Q: The target is a histone-like protein from Bundooravirus: MAKYITRQITQTKVEAHIVKMNEDGTMIAEPIEPIVLEGNVSADKAQQKLNQLRKGDSPATVSKVEPTTDYYRMETTKFAELGEKIEAPEKTEQAV

The starting nanobody, numbered sequentially like the target, is: EVQLVESGGGLVQAGGSLRLSCVASGITVREALMAWYRQPPGNERDWVATIFYSFTKLADSVKGRFTVSRDNAKNTLYLQMNSLEPEDTATYYCWDAQNNIWGQGTLVTVSS

Predicted starting complex, target first:
Amino acid sequence: MAKYITRQITQTKVEAHIVKMNEDGTMIAEPIEPIVLEGNVSADKAQQKLNQLRKGDSPATVSKVEPTTDYYRMETTKFAELGEKIEAPEKTEQAV
Amino acid sequence: EVQLVESGGGLVQAGGSLRLSCVASGITVREALMAWYRQPPGNERDWVATIFYSFTKLADSVKGRFTVSRDNAKNTLYLQMNSLEPEDTATYYCWDAQNNIWGQGTLVTVSS
């Protein structure tokens, strides 16, 4: 008989921009493809990680970090598989 | 409606210092791509400094002498100008790049 647990996954979406100067001396901030980091990541740490990932490319400046937490119903016998996504638990969770 | 108001200009001797302020309304300076420009008499506007979140950049001609910063609580952008030279004489403008809004400018005159 299969057994299930609730797994909590937290990720942080990181939005960033490249600041460019036009030939006329005006400037724009162009968005780049957002990245997703594991856990709840602060803007400062996101900037450090982004700098590492973009070594050798045009530097990008973090403009927003958006942490989200999702909950999954995971079958205990299927290691490394995320199960069905569920709604957040309403009450204080119990250890399973 | 975005509005930018510069202040702090004046007459100063070479080697002196001034701090310019740009008070913004209608935008949040913490999130804005903003810059300082200057227009010397009879010349075109030249870029001086840019700020966007943690990004700052200064024109080569003012590096080591000028600093750009902001006070988010006062919604104000600053330009600290040190070791002023007669060539820094200009009207200084604050600019909001995203809305393409300019302030009215503040005159800085550096006497030799």
């Amino acid at each position: 008989m299969a057994k299930y647990i609730t797994r909590q996954i937290t990720q942080t979406k990181v939005e960033a921009h490249i600041v460019k100067m036009n030939e006329d001396g005006t400037m724009i901030a162009e968005p780049i493809e957002p990245i997703v980091l594991e856990g709840n990541v602060s803007a400062d740490k996101a900037q450090q990680k982004l700098n590492q990932l973009r070594k050798g490319d045009s530097p990008a400046t973090v403009s927003k970090v958006e942490p989200t937490t999702d909950y999954y119903r995971m079958e205990t016998t299927k290691f490394a598989e995320l199960g069905e996504k569920i709604e957040a638990p309403e009450k204080t969770e119990q250890a399973v | 409606e975005v509005q930018l108001v510069e202040s702090g200009g004046g007459l100063v001797q070479a080697g002196g210092s001034l701090r310019l302020s740009c008070v913004a309304s209608g935008i949040t300076v913490r999130e804005a791509l903003m810059a300082w420009y200057r227009q010397p008499p009879g010349n075109e506007r030249d870029w001086v400094a840019t700020i966007f979140y943690s990004f700052t950049k200064l024109a080569d001609s003012v590096k080591g002498r000028f600093t750009v910063s902001r006070d988010n609580a006062k919604n104000t952008l600053y330009l600290q100008m040190n070791s002023l030279e007669p060539e820094d004489t200009a009207t200084y403008y604050c600019w909001d790049a995203q809305n393409n809004i300019w302030g009215q400018g503040t005159l800085v005159t550096v006497s030799s």

A: All structures and binding effects here are computed predictions, not laboratory measurements.

Q: The first step is Tyr53Arg, in the binder's CDR2 loop, where tyrosine rests against target Ser63. Does it strengthen or weaken the complex?

A: It is predicted to weaken it greatly. No reliable pose emerges, perhaps because a flexible, charged chain replaces a flat ring.

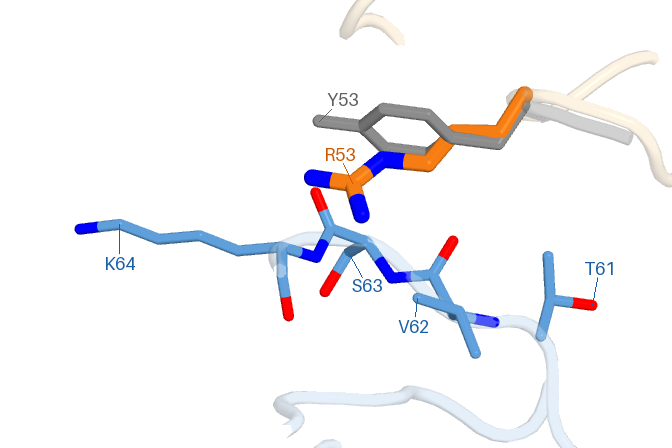
Tyr53Arg overlaid on the earlier pose near target Thr61 to Lys64, with the old side chain gray, the new orange and target residues blue. Here and below, any dashes link polar atoms that lie close in one sampled model; only those that persist from model to model count as bonds in the text.

Q: Binder Phe52, also in CDR2, touches target His17, Val19, Ala29 and Thr61. Is Phe52Tyr better, worse or a tie?

A: A predicted tie, so it is not kept. The ring retains those contacts and adds a hydrogen bond to target His17, without evident benefit.

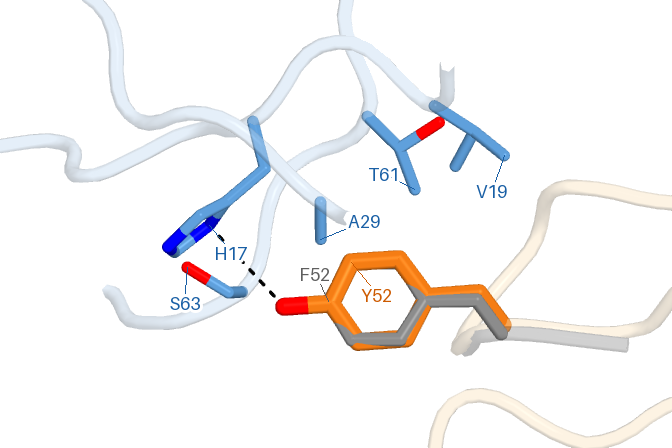
Phe52Tyr beside target His17, Val19, Ala29 and Thr61.

Q: Binder Leu33, in CDR1, contacts target Val19, Met27, Ile28 and Ala29. Binder Thr50 (CDR2) touches target Met27, which Ala97 (CDR3) only grazes. How does Leu33Trp/Thr50Asp/Ala97Asn change affinity?

A: It probably lowers it sharply. The binder finds no convincing placement. Extra bulk or charge on this greasy patch could be responsible, but the edits cannot be separated.

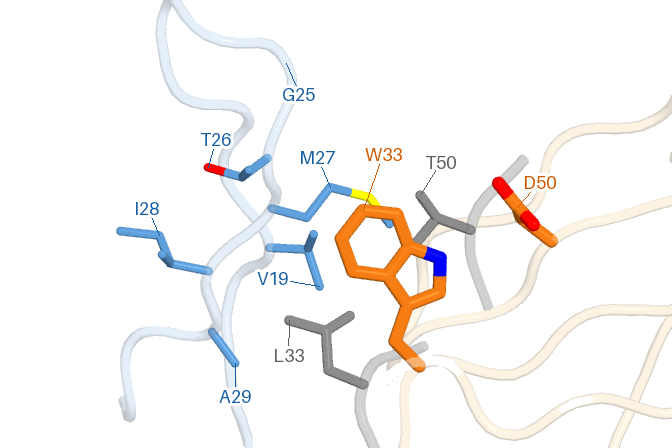
Leu33Trp/Thr50Asp near target Val19 and Gly25 to Ala29.

Q: With Phe52Leu, replacing the ring against target His17, Val19, Ala29 and Thr61, would the binder hold on more firmly?

A: No, far less firmly in the prediction, with no dependable pose. Leucine is hydrophobic too, so the ring's size and flatness probably matter.

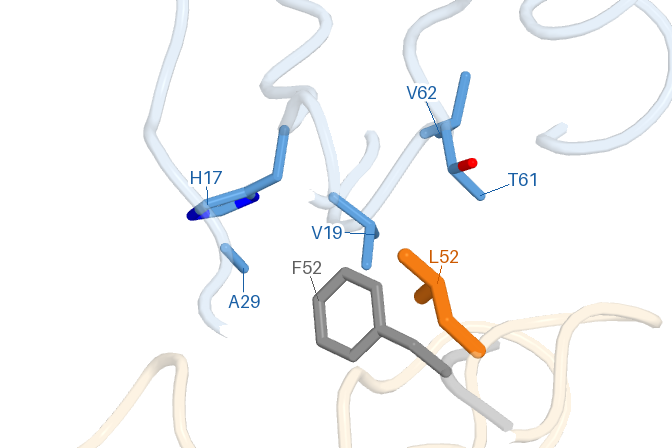
Phe52Leu near target His17, Val19, Ala29 and Thr61.

Q: Does Thr50Leu, at the binder's contact with target Met27, strengthen or weaken the complex?

A: Neither, as modelled, so threonine stays. Leucine reaches target Val19 as well, suggesting spare room but little reward for filling it.

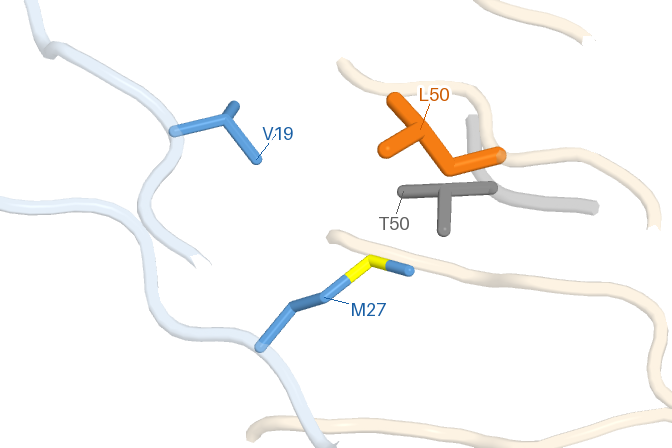
Thr50Leu beside target Val19 and Met27.

Q: Binder Ser54, in CDR2, only brushes target Gln47 and Thr61. How would you tag Ser54Asn: better, worse or tie?

A: A computed tie, and it is set aside. Asparagine hydrogen-bonds to target Gln47, but water may compete for such a bond.

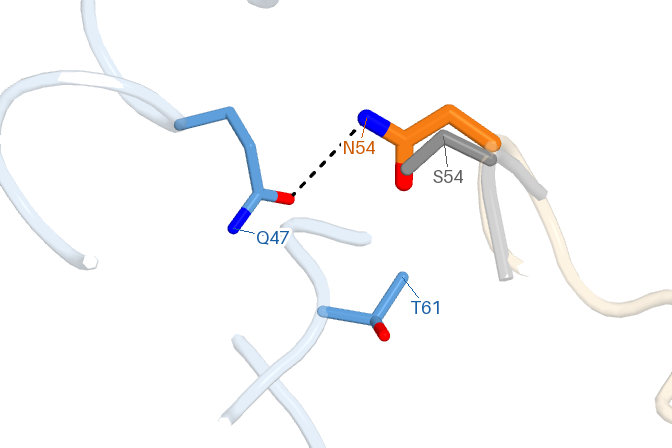
Ser54Asn beside target Gln47 and Thr61.

Q: How does Tyr53Glu, replacing the ring on target Ser63, change affinity?

A: It probably lowers it greatly, leaving the pose uncertain. Both charges fare poorly here, which points to the lost ring as the cause.

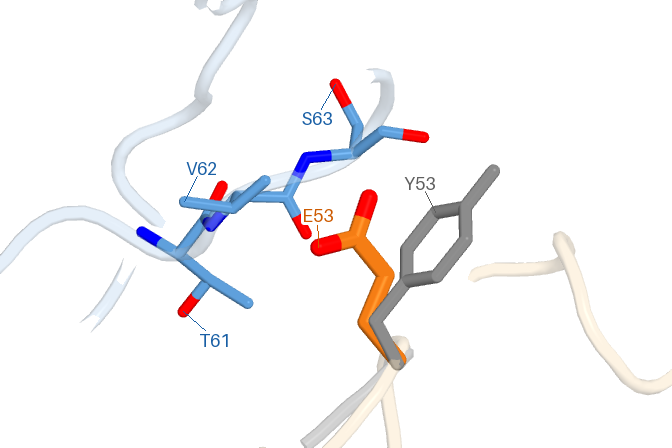
Tyr53Glu overlaid on the earlier pose near target Thr61, Val62 and Ser63.

Q: Would Ser54Tyr, replacing the serine that skims target Gln47 and Thr61, give a firmer hold?

A: Yes, a firmer predicted hold, making this the best design so far. Tyrosine lies against target Ala43, Asp44, Gln47 and Val62, and hydrogen-bonds to Asp44, including its backbone. The binder's backbone at 52 and 54 bonds to target Thr61, and binder Tyr53 gains target Thr61 and Val62. The long ring seems to bridge to the target's helix and settle the loop.

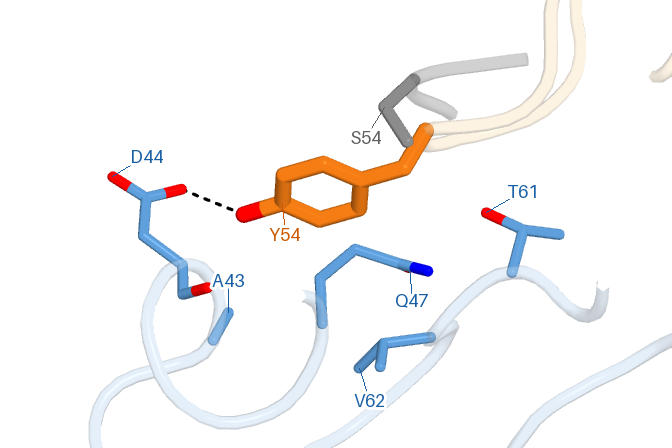
Ser54Tyr among target Ala43, Asp44, Gln47, Thr61 and Val62.

Q: Does Tyr54His, changing that ring against the target's helix and Val62, strengthen or weaken the complex?

A: It weakens it greatly in the model. Histidine keeps a hydrogen bond to target Asp44 but loses that residue's backbone bond and packing, along with target Val62. Binder Tyr53 also leaves target Thr61. The smaller ring probably cannot fill the site.

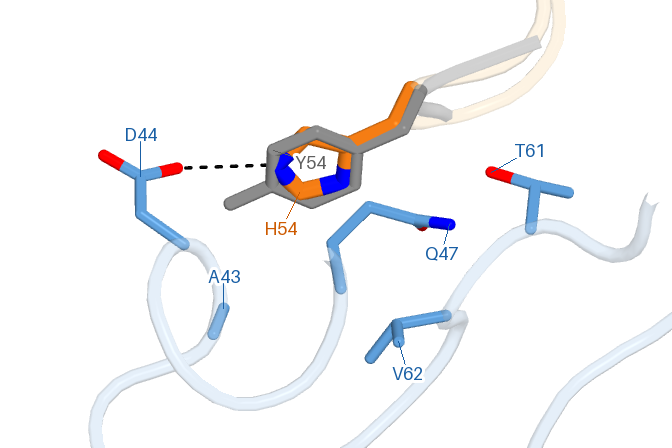
Tyr54His among target Ala43, Asp44, Gln47, Thr61 and Val62.

Q: Binder Thr50 touches target Met27, and binder Tyr53 covers target Thr61 to Ser63. Binder Phe55, in CDR2, contacts target Val19 and Thr61, with a backbone bond to the latter. Is Thr50Asn/Tyr53Asn/Phe55Gln better, worse or a tie?

A: Far worse by prediction, with no trustworthy pose. Trading two rings for polar amides plausibly removes packing, though no single edit can be blamed.

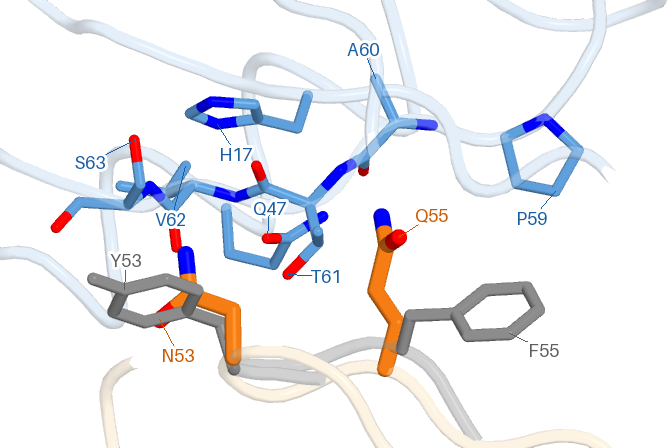
Tyr53Asn/Phe55Gln overlaid on the earlier pose near target His17, Gln47 and Pro59 to Ser63.

Q: How does Phe55Thr alone, replacing the ring on target Val19 and Thr61, change affinity?

A: It probably lowers it steeply. No clear binding arrangement appears, and threonine is likely too short to cover target Val19.

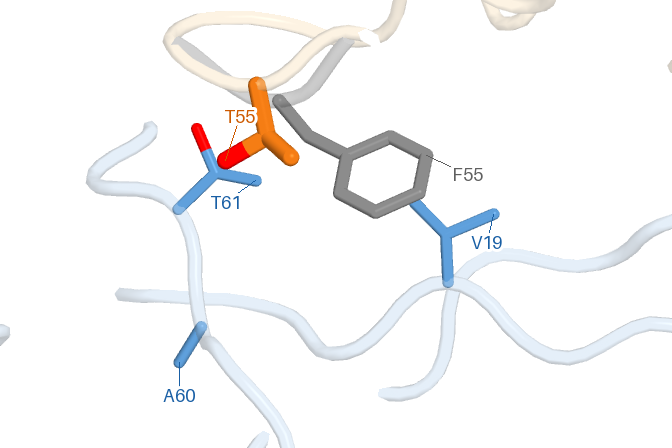
Phe55Thr overlaid on the earlier pose near target Val19, Ala60 and Thr61.

Q: With Tyr54Ala, replacing the ring against target Ala43, Asp44, Gln47 and Val62, would the binder grip more firmly?

A: No, a much looser grip is expected. Alanine merely grazes target Thr61, and binder Phe52 and Tyr53 lose the contacts that arrived with Tyr54. That supports tyrosine anchoring its neighbours.

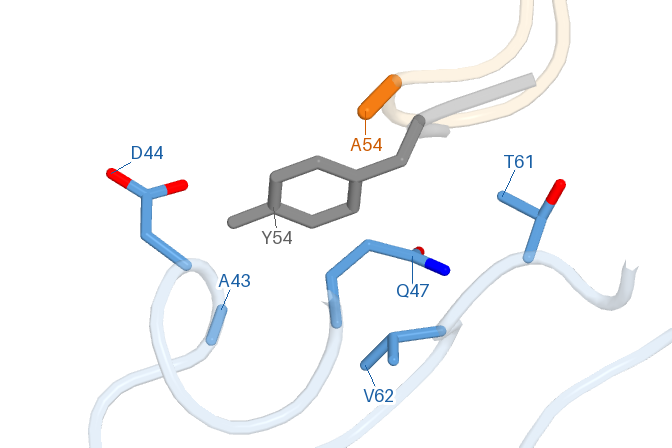
Tyr54Ala near target Ala43, Asp44, Gln47, Thr61 and Val62.

Q: Binder Phe52, Tyr53 and Phe55 together cover target His17, Val19, Ala29 and Thr61 to Ser63. Does Phe52Tyr/Tyr53Phe/Phe55Tyr strengthen or weaken the complex?

A: It is predicted to strengthen it, and all three edits join Tyr54 in the best design so far. The contacts are unchanged, so they do not explain the gain. Phe52Tyr alone tied on the starting design, and none of the three can take the credit.

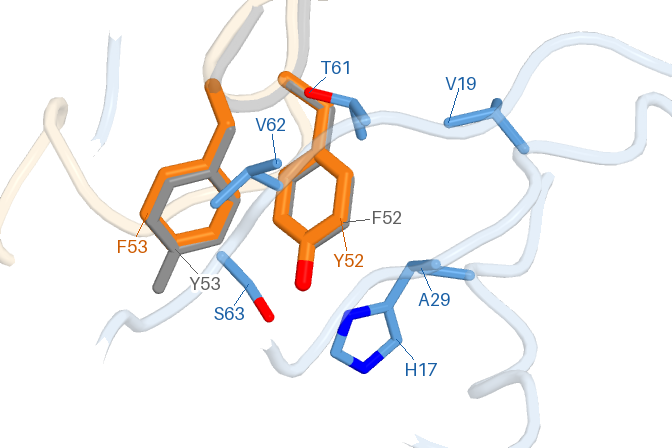
Phe52Tyr/Tyr53Phe beside target His17, Val19, Ala29 and Thr61 to Ser63.

Q: Binder Thr50 meets target Met27, binder Tyr52 sits on target His17, Val19, Ala29 and Thr61, and binder Tyr54 reaches the target's helix. Is Thr50Ser/Tyr52Phe/Tyr54Asp better, worse or a tie?

A: Much worse, as computed, and without a credible pose. Aspartate removes the anchoring ring and may repel target Asp44, although this step does not isolate it.

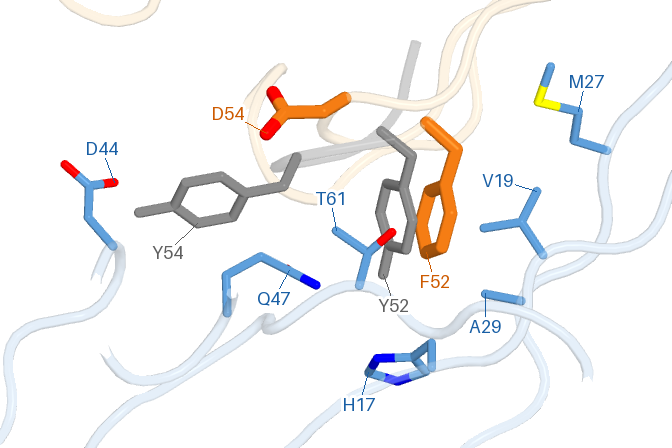
Tyr52Phe/Tyr54Asp near target Val19, Ala29, Asp44, Gln47 and Thr61.

Q: Binder Gln98, in CDR3, has no lasting contact with the target. How does Gln98Lys change affinity?

A: It probably raises it, giving the best design so far. Lysine makes no stable contact either. Elsewhere, binder Leu33 and Tyr37 gain packing on target Ala29 and Gly25 respectively, while binder Ala35 loses target Met27. The effect may be indirect, and its cause is unclear.

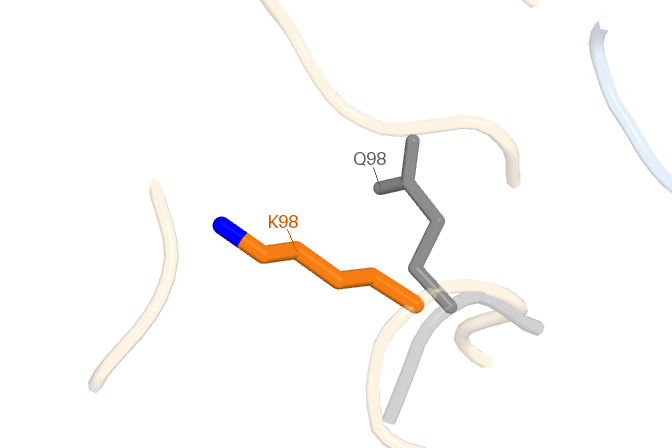
Gln98Lys, with no target residue close enough to draw.

Q: Would Leu33Val, at the binder's contact with target Val19, Met27, Ile28 and Ala29, give a firmer hold?

A: No, a far weaker one is predicted. Valine reaches only target Met27. In the binder's framework, Tyr37 moves its hydrogen bond from the backbone of target Gly25 to that of Asp24, and Trp47 trades target Met27 for Asp24 and Gly25. The shorter side chain apparently lets the binder slip.

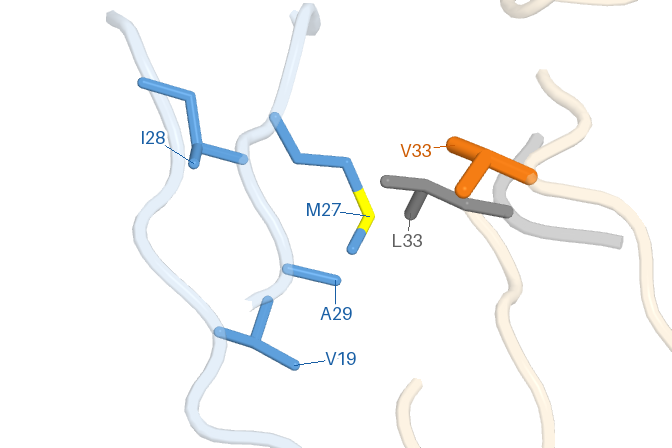
Leu33Val beside target Val19, Met27, Ile28 and Ala29.

Q: Does Tyr55Arg, replacing the ring on target Val19 and Thr61, strengthen or weaken the complex?

A: It is expected to weaken it severely, with no well-defined pose. Like threonine, arginine lacks the ring that seems to suit this surface.

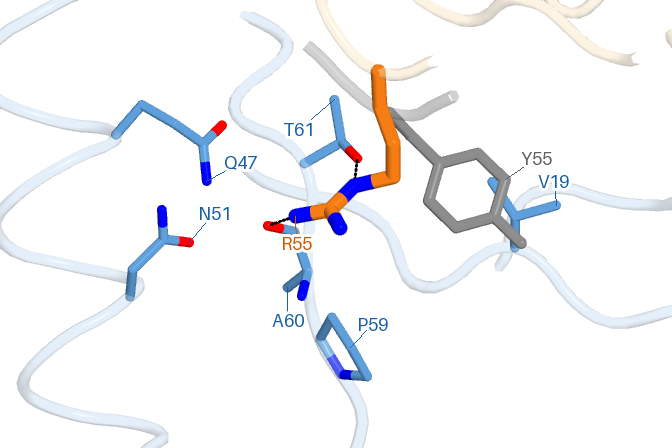
Tyr55Arg near target Val19, Gln47 and Pro59 to Thr61.

Q: Which design is best overall?

A: The one carrying Phe52Tyr/Tyr53Phe/Ser54Tyr/Phe55Tyr/Gln98Lys. It is predicted to bind far better than the start, with moderate confidence in its interface: EVQLVESGGGLVQAGGSLRLSCVASGITVREALMAWYRQPPGNERDWVATIYFYYTKLADSVKGRFTVSRDNAKNTLYLQMNSLEPEDTATYYCWDAKNNIWGQGTLVTVSS

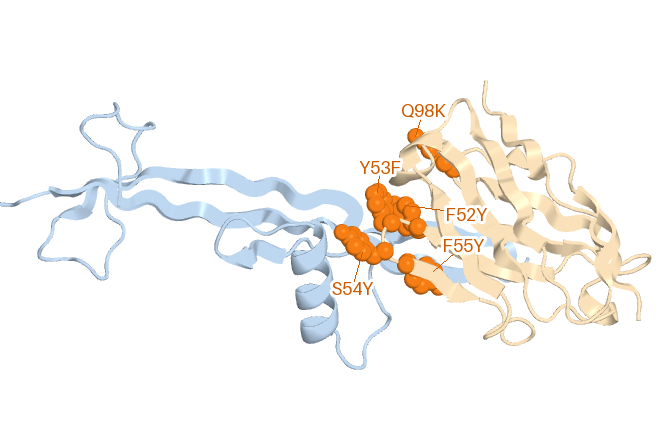
The final complex, with the target pale blue, the binder pale orange and changed side chains as orange spheres.

Q: What does this target want from a binder?

A: The predictions favor an aromatic run at binder positions 52 to 55, with backbone hydrogen bonds to target Thr61. Position 54 wants tyrosine, which reaches the target's helix at Asp44. Positions 52, 53 and 55 accept phenylalanine or tyrosine, with Tyr52, Phe53 and Tyr55 the best combination tried.

Around target Met27, they favor leucine at binder position 33, while 50 accepts threonine or leucine. Binder Tyr37, Trp47 and Trp95 contact the same region but are never varied. Lys98 is favored for unclear reasons.

The predictions argue against shortening binder Leu33, putting smaller or charged side chains in place of the CDR2 rings, and counting on an extra hydrogen bond alone.